Design review of a nanobody against a HicA family toxin

The target is a type II toxin-antitoxin system HicA family toxin from a Planctomycetaceae bacterium.

Target sequence: MPKLPGVNHQDAIRALEKAGFWVERQGKHVVMTDGARTVTIPRHNPVNAITMGNIVRDAGLTNDEFRKLLLVLTGLTDGCSGPAARAAEPRR

Starting nanobody, numbered sequentially along the chain: QVQLVESGGGLVRTGGSLRLSCAASGSTSDILTWKWYRQAPGLQREWIATITSSGGTGYASSVEGRFTGSRENEETVYLYLNNLEPEDTAVYYCEVTLLPEPPSYWGQGTQVTVSS

Computed backbone of the complex, before any changes:
């Protein structure tokens, strides 16, 4: 039931990669896209819970779906980082 | 656990059109996103289109305005290829992402050949 507390930005990036997002641009923030949606992840450890909730919603995921992706990272199984084909980086 | 079959490729002249299909079977209600990629000989696989389960779409700039993706139902998406050019010659692949258990699933690809 709780929000997504204690999510490091690196884990958030990895979880979103499993949901089909890739890093489009990095700087002060990490910008990720799945080709249809774009999210911006601050480089905080942890990412603020309200901010993380907004990112997850904008990615088209429920908190439960995102939490399940985080559980995969913590050692349930999957070592895959995402689809083999990374998209060409979007042009602005 | 999803199986994908791409179809609809073929030989077409410059300026022509094709409709590609990606048909999924298995646990298709869990599909989060559908993506189309293509790979020309000697090049890296290139993302070209995304269709979300809610019907949202996005396209690579190289195809925007010419290619249109649409979701028919939970099991099928289409990619309409219009105004084809020889540079569009490639094997076209469909990919789906399932939740909550990635990994992605891919089809075998369908060849598109555009002649002058």
């Amino acid at each position: 039931m709780p929000k997504l507390p204690g999510v490091n930005h690196q884990d958030a990036i990895r979880a979103l990669e499993k949901a089909g997002f890739w890093v489009e641009r990095q700087g002060k923030h990490v910008v990720m896209t799945d080709g249809a949606r774009t999210v911006t992840i601050p480089r905080h450890n942890p990412v603020n819970a309200i901010t993380m909730g907004n990112i997850v919603r904008d990615a088209g995921l429920t908190n439960d779906e995102f939490r399940k992706l985080l559980l995969v990272l913590t050692g349930l199984t999957d070592g895959c980082s995402g689809p083999a084909a990374r998209a060409a980086e979007p042009r602005r | 656990q999803v199986q994908l079959v791409e179809s609809g490729g073929g030989l077409v002249r410059t300026g022509g059109s094709l409709r590609l299909s990606c048909a999924a079977s298995g646990s298709t209600s869990d599909i989060l996103t559908w993506k189309w990629y293509r790979q020309a000989p000697g090049l890296q696989r290139e993302w070209i289109a995304t269709i979300t389960s809610s019907g949202g779409t996005g396209y690579a700039s190289s195809v925007e305005g010419r290619f249109t993706g649409s979701r028919e139902n939970e099991e099928t998406v289409y990619l309409y290829l219009n105004n084809l050019e020889p540079e569009d010659t490639a094997v076209y692949y469909c990919e789906v992402t399932l939740l909550p258990e990635p990994p992605s699933y891919w089809g075998q690809g369908t060849q598109v050949t555009v002649s002058s």

All structures here, and all gains, losses and ties in binding, are computed rather than measured.

With G56R in CDR2 and S104P in CDR3, predicted binding appears greatly diminished relative to the parent sequence, the best design so far. Binder G56 only grazes target A36, and S104 makes no steady contact. The variant has no reliable pose. Arginine may be repelled by target R37, or proline may distort CDR3, but their effects cannot be separated.

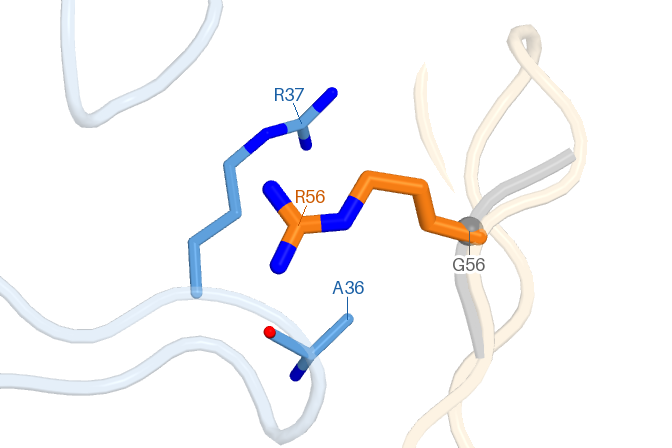
G56R overlaid on the parent pose near target A36 and R37, with the old side chain gray, the new one orange and target residues blue. Here and below, any dashes link polar atoms that lie close in one sampled model; the discussion ignores those that don't recur across predictions.

The L32F and T50G variant's predicted affinity decreases sharply. In CDR1, L32 rests against target A19 and L61. In CDR2, T50 hydrogen-bonds to the backbone of target D34 and lies along the D34, G35 and A36 loop. No dependable pose remains, and either a crowding ring or a missing hydroxyl could be responsible.

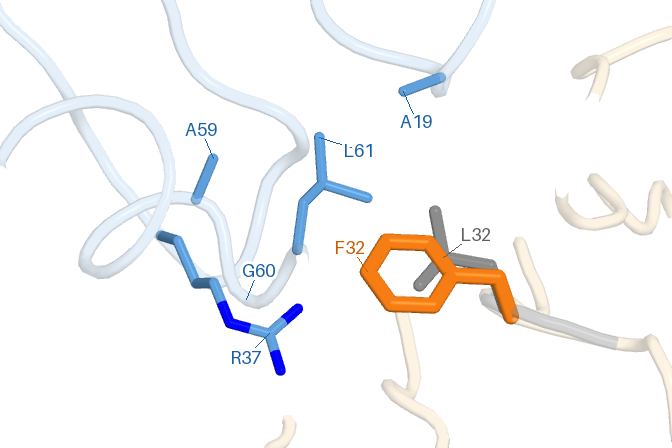
L32F overlaid on the parent pose, with target A19, R37, A59, G60 and L61.

For T50V with L99T, the affinity prediction points steeply down. Valine keeps threonine's shape but cannot form its side-chain hydrogen bond. In CDR3, threonine shortens L99 and brings a polar group to where it meets target helix residues E65 and L69. The complex cannot be placed with confidence, and neither swap can be singled out.

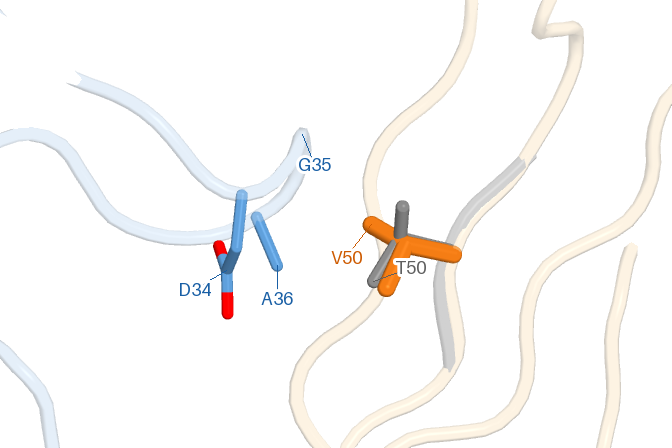
T50V overlaid on the parent pose, with target D34, G35 and A36.

The T97Y variant is predicted to bind far less tightly than the parent sequence. T97, in CDR3, sits against A19 on a target helix. With tyrosine there is no trustworthy pose, which suggests that this close approach leaves too little room for an aromatic ring.

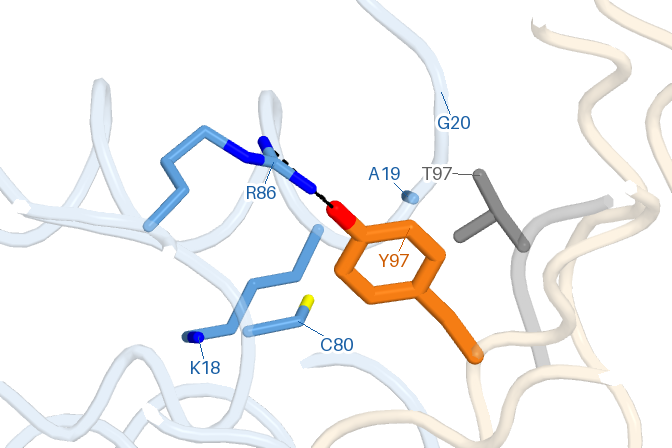
T97Y with target K18, A19, G20, C80 and R86.

In the presence of G58E, modelled binding appears much weaker. This CDR2 glycine only brushes target G35 and A36, yet replacing it leaves the pose unresolved. Glutamate may crowd the target loop or bring negative charge too close to target D34.

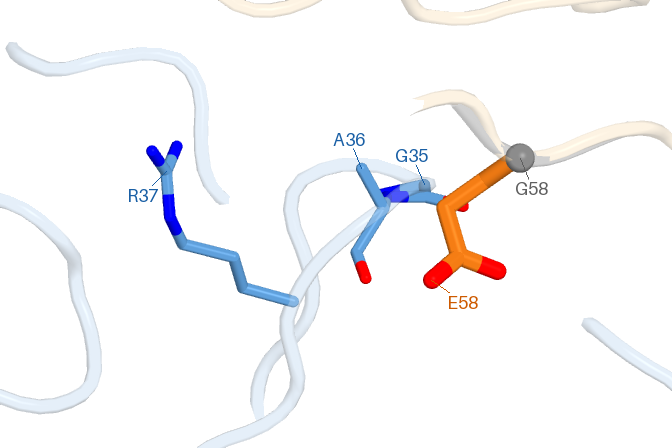
G58E overlaid on the parent pose, with target G35, A36 and R37.

The S54D variant's computed affinity increases. Serine at this CDR2 position hardly reaches target R37, whereas aspartate forms a salt bridge with it. Pairing a carboxylate with that positive loop residue is the likely source of the gain. The pose also shifts, so that binder L99 picks up target A19 while L32 lets go of it. S54D is carried into the parent sequence.

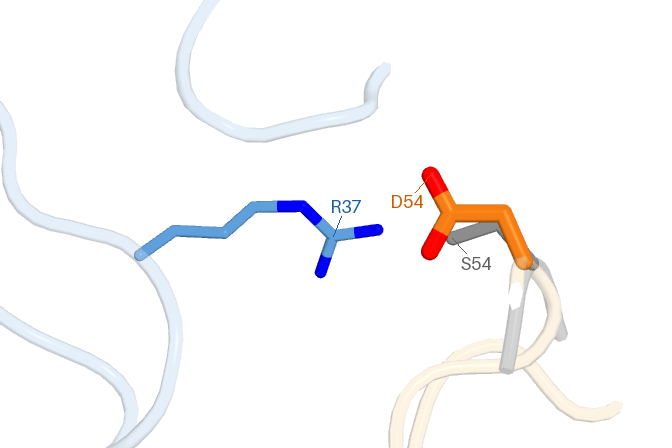
S54D with target R37.

For G56S, the affinity prediction stays about level. Glycine skims target A36, and serine skims A36 and R37 without engaging either firmly. A small polar side chain seems to be tolerated here while adding little, and the parent sequence is unchanged.

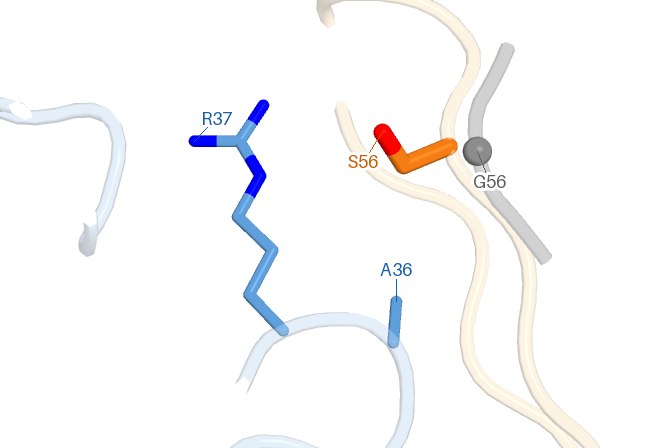
G56S with target A36 and R37.

The L99F variant is expected to bind much less tightly than the parent sequence. Binder L99 now nestles against target A19, E65 and L69. Phenylalanine is also hydrophobic but yields no credible pose, probably because its broad, rigid ring does not fit between these helix residues.

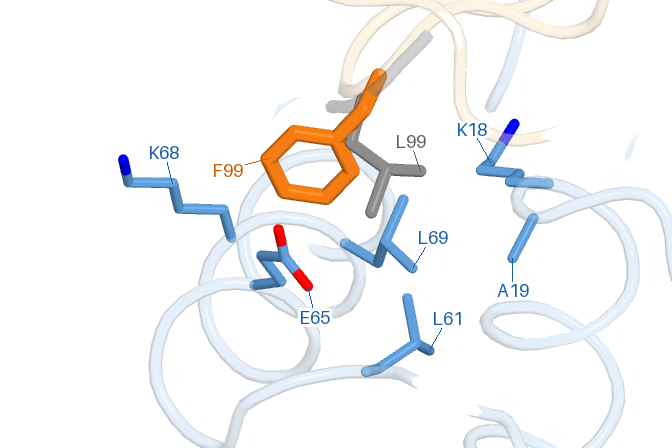
L99F with target K18, A19, L61, E65, K68 and L69.

With G56S and P103A together, predicted binding appears enhanced. S56 still only grazes target A36, and in CDR3 the alanine gives up proline's faint touch on target K18. Elsewhere, binder P102 gains packing against target L69 and V72, while L99 loses A19 and P100 loses K68. Since G56S alone is neutral on the same parent, the gain points to P103A, alone or in concert with the serine. Removing a proline may let the loop seat P102 better. Both swaps enter the parent sequence.

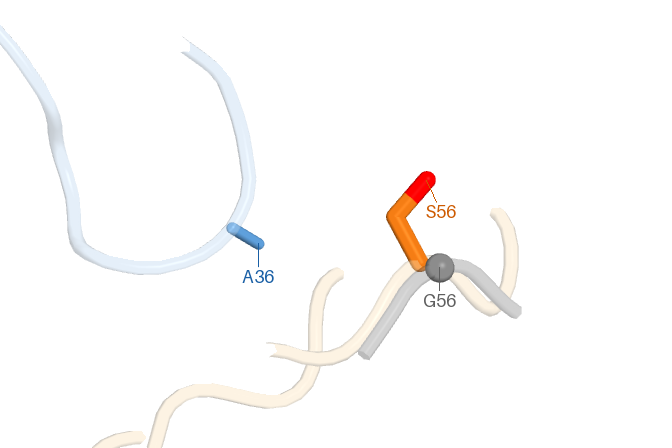
G56S with target A36.

The T50F variant's predicted affinity falls a long way, and no reliable pose emerges. Phenylalanine removes the hydroxyl that can bond to the target's D34 backbone and puts a large ring where threonine lies close against D34, G35 and A36. This single swap shows that position 50 is sensitive in its own right.

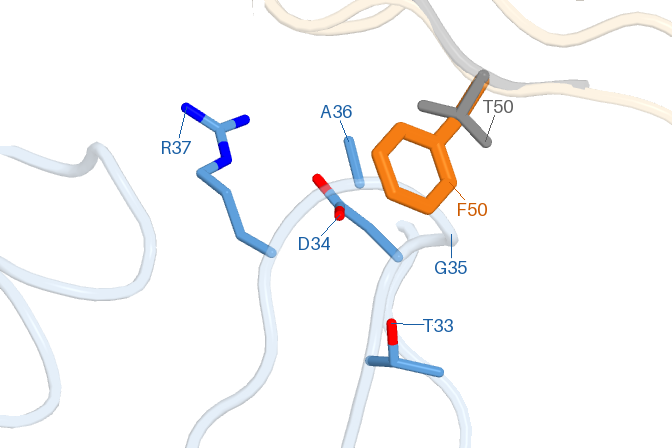
T50F overlaid on the parent pose, with target T33, D34, G35, A36 and R37.

For K35L, the affinity prediction is roughly flat. Binder K35, in CDR1, hydrogen-bonds to the backbone of target G20 and leans on W22 and D34. Leucine keeps none of this and only brushes target E17, in a different pose. The tie therefore says little about whether the original arrangement can do without lysine. The parent sequence keeps K35.

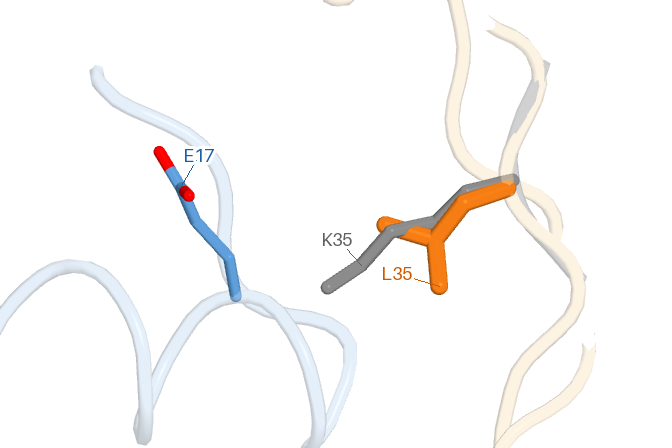
K35L with target E17, the earlier binder overlaid on the new pose.

The L99I variant is predicted to bind more tightly than the parent sequence. Leucine contacts target E65 and L69, while isoleucine contacts A19 and E65. Around it, binder L32 regains target A19, P100 regains K68, and P102 meets K18. Isoleucine has the same size but branches nearer the backbone, which may help CDR3 settle against the helices. L99I is carried forward.

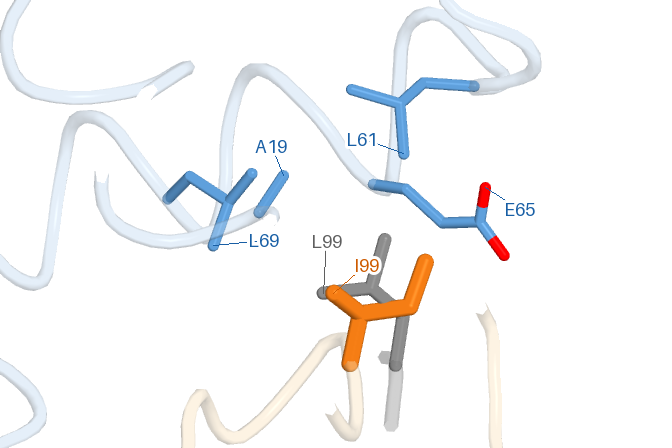
L99I with target A19, L61, E65 and L69.

In the presence of P102Y, modelled binding appears severely diminished. The CDR3 proline fits against target K18, L69 and V72, a helical patch of aliphatic carbon that includes the lysine's stem. Tyrosine gives no dependable pose, plausibly because it is too large and also releases proline's restraint on the backbone.

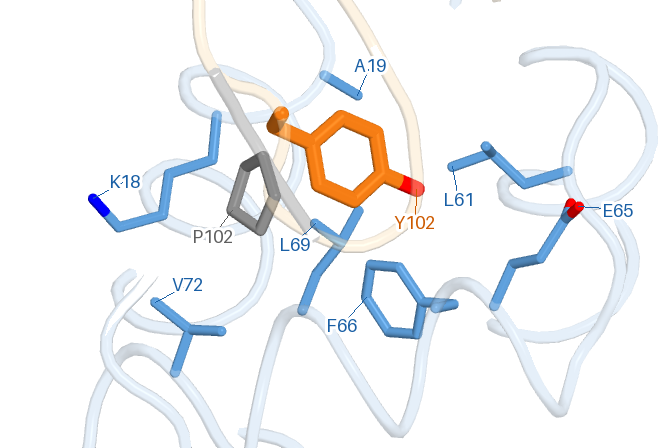
P102Y overlaid on the parent pose, with target K18, A19, L61, E65, F66, L69 and V72.

The P102V variant's computed affinity decreases. Valine holds on to target L69 and V72 but loses K18. Binder I99 picks up target L69, while L32 loses A19. A compact hydrophobic residue apparently preserves the pose without reproducing the fit of the proline ring.

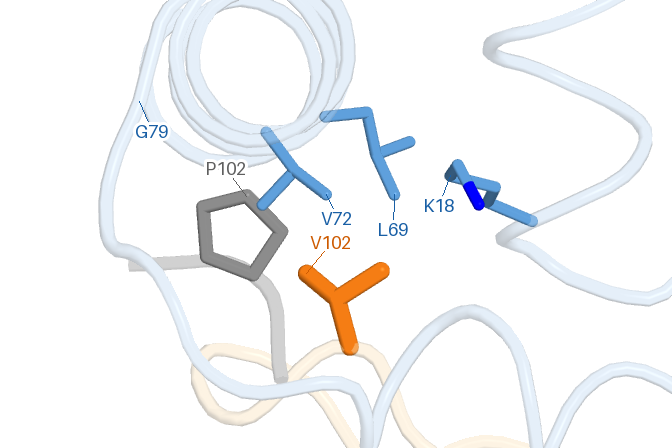
P102V with target K18, L69, V72 and G79.

For K35A with T52Q, the affinity prediction drops steeply. Alanine cannot make lysine's hydrogen bond to the target's G20 backbone or reach as far toward D34. In CDR2, glutamine replaces a short threonine that rests on target R37. The pose is undetermined, and the loss could come from either swap or both.

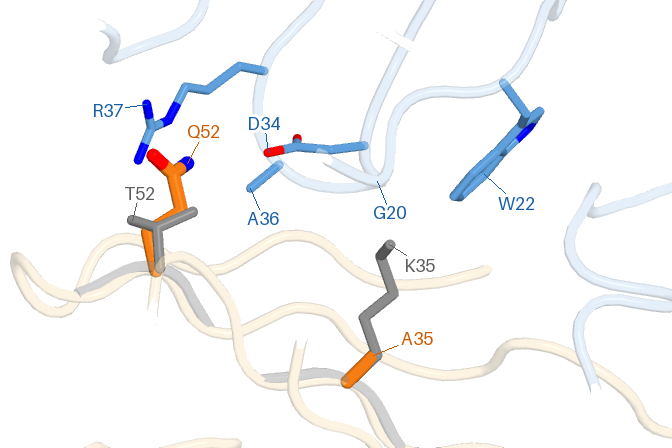
T52Q and K35A overlaid on the parent pose, with target G20, W22, D34, A36 and R37.

The P102L variant is expected to bind far less tightly than the parent sequence. Proline's fit against target K18, L69 and V72 gives way to no settled pose at all. Leucine fares worse than the shorter valine, which suggests that hydrophobicity is not enough and that the site limits side-chain length.

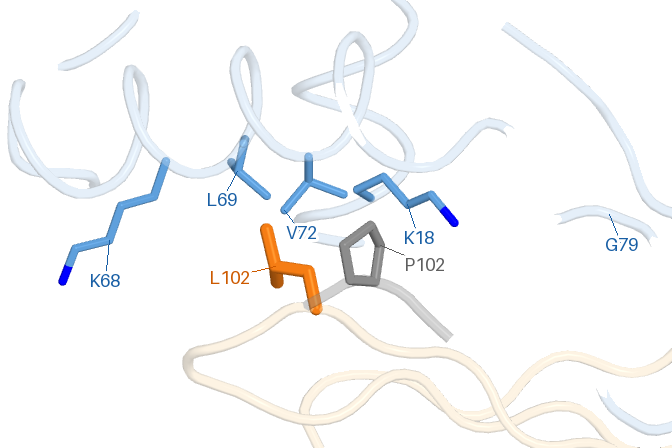
P102L with target K18, K68, L69, V72 and G79.

With E95N and P102T, both in CDR3, predicted binding appears diminished. Position 95 has no steady target contact before or after. Threonine at 102 keeps target L69 but loses K18 and V72, the pose shifts, and binder L32 comes away from target A19. The thinner packing matches the other swaps at 102, although E95N may contribute.

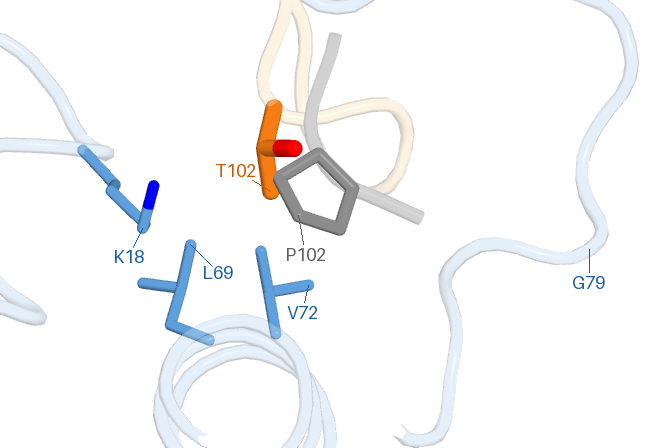
P102T with target K18, L69, V72 and G79.

The P102S variant's modelled affinity decreases. Serine only skims target K18, L69 and V72, where proline sits snugly. The pose shifts, with binder I99 gaining target L61 and L69 and L32 losing A19. Serine seems small enough to be accommodated, but too small and polar to cover the patch.

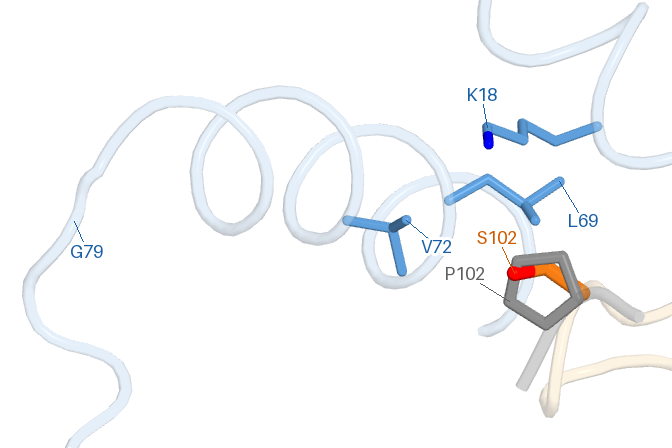
P102S with target K18, L69, V72 and G79.

For T50D, the affinity prediction is sharply down, and the complex has no reliable pose. Threonine can donate a hydrogen bond to the target's D34 backbone, whereas charged aspartate cannot, and it may also be repelled by the D34 side chain. Like every other replacement tried here, it lacks the hydroxyl. The parent sequence keeps T50.

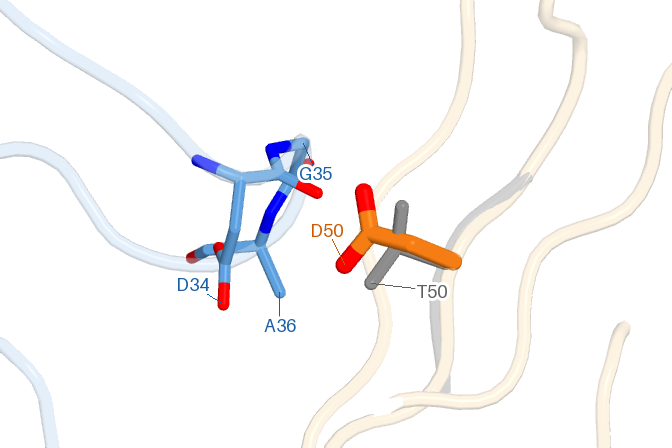
T50D overlaid on the parent pose, with target D34, G35 and A36.

The best design carries S54D, G56S, L99I and P103A. It is predicted to bind far better than the starting nanobody, and its modelled interface is confident.

Final sequence: QVQLVESGGGLVRTGGSLRLSCAASGSTSDILTWKWYRQAPGLQREWIATITSDGSTGYASSVEGRFTGSRENEETVYLYLNNLEPEDTAVYYCEVTLIPEPASYWGQGTQVTVSS

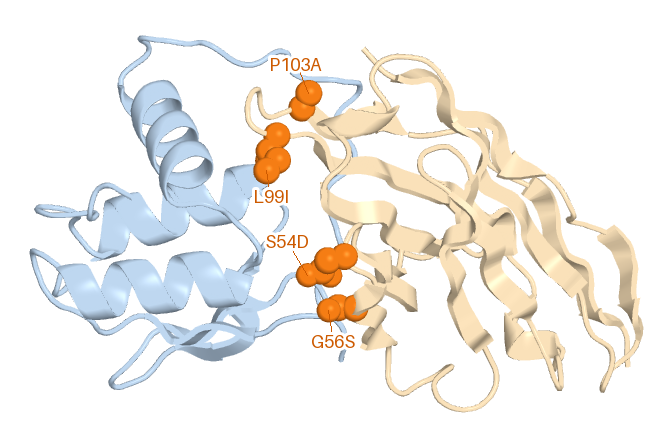
The final complex, with the target pale blue, the binder pale orange and side chains that differ from the start as orange spheres.

Along the target loop from D34 to R37, the predictions favor short side chains with well-matched polar groups. Binder T50 supplies a hydrogen bond to the D34 backbone, T52 rests on R37, and D54 pairs with the charge of R37. Nearby, binder K35 bonds to the backbone of target G20, and framework W47, which is never varied, covers target W22 and G35. Position 56 accepts glycine or serine, and 58 is safest as glycine.

On the target's helices, the predictions favor compact, largely nonpolar contacts. Binder L32 lies against target A19 and L61, T97 against A19, I99 against A19 and E65, P100 against K68, and P102 against K18, L69 and V72. Isoleucine is the preferred residue tried at 99, and proline beats every alternative tried at 102. Alanine is favored at 103, at least alongside S56, even though it makes no steady contact itself.

The predictions argue against aromatic rings at 50, 97, 99 and 102, leucine at 102, and acidic residues at 50 or 58. Negative charge is favored where it meets target R37 from position 54, and the other gains come with modest reshaping of CDR3 rather than added bulk.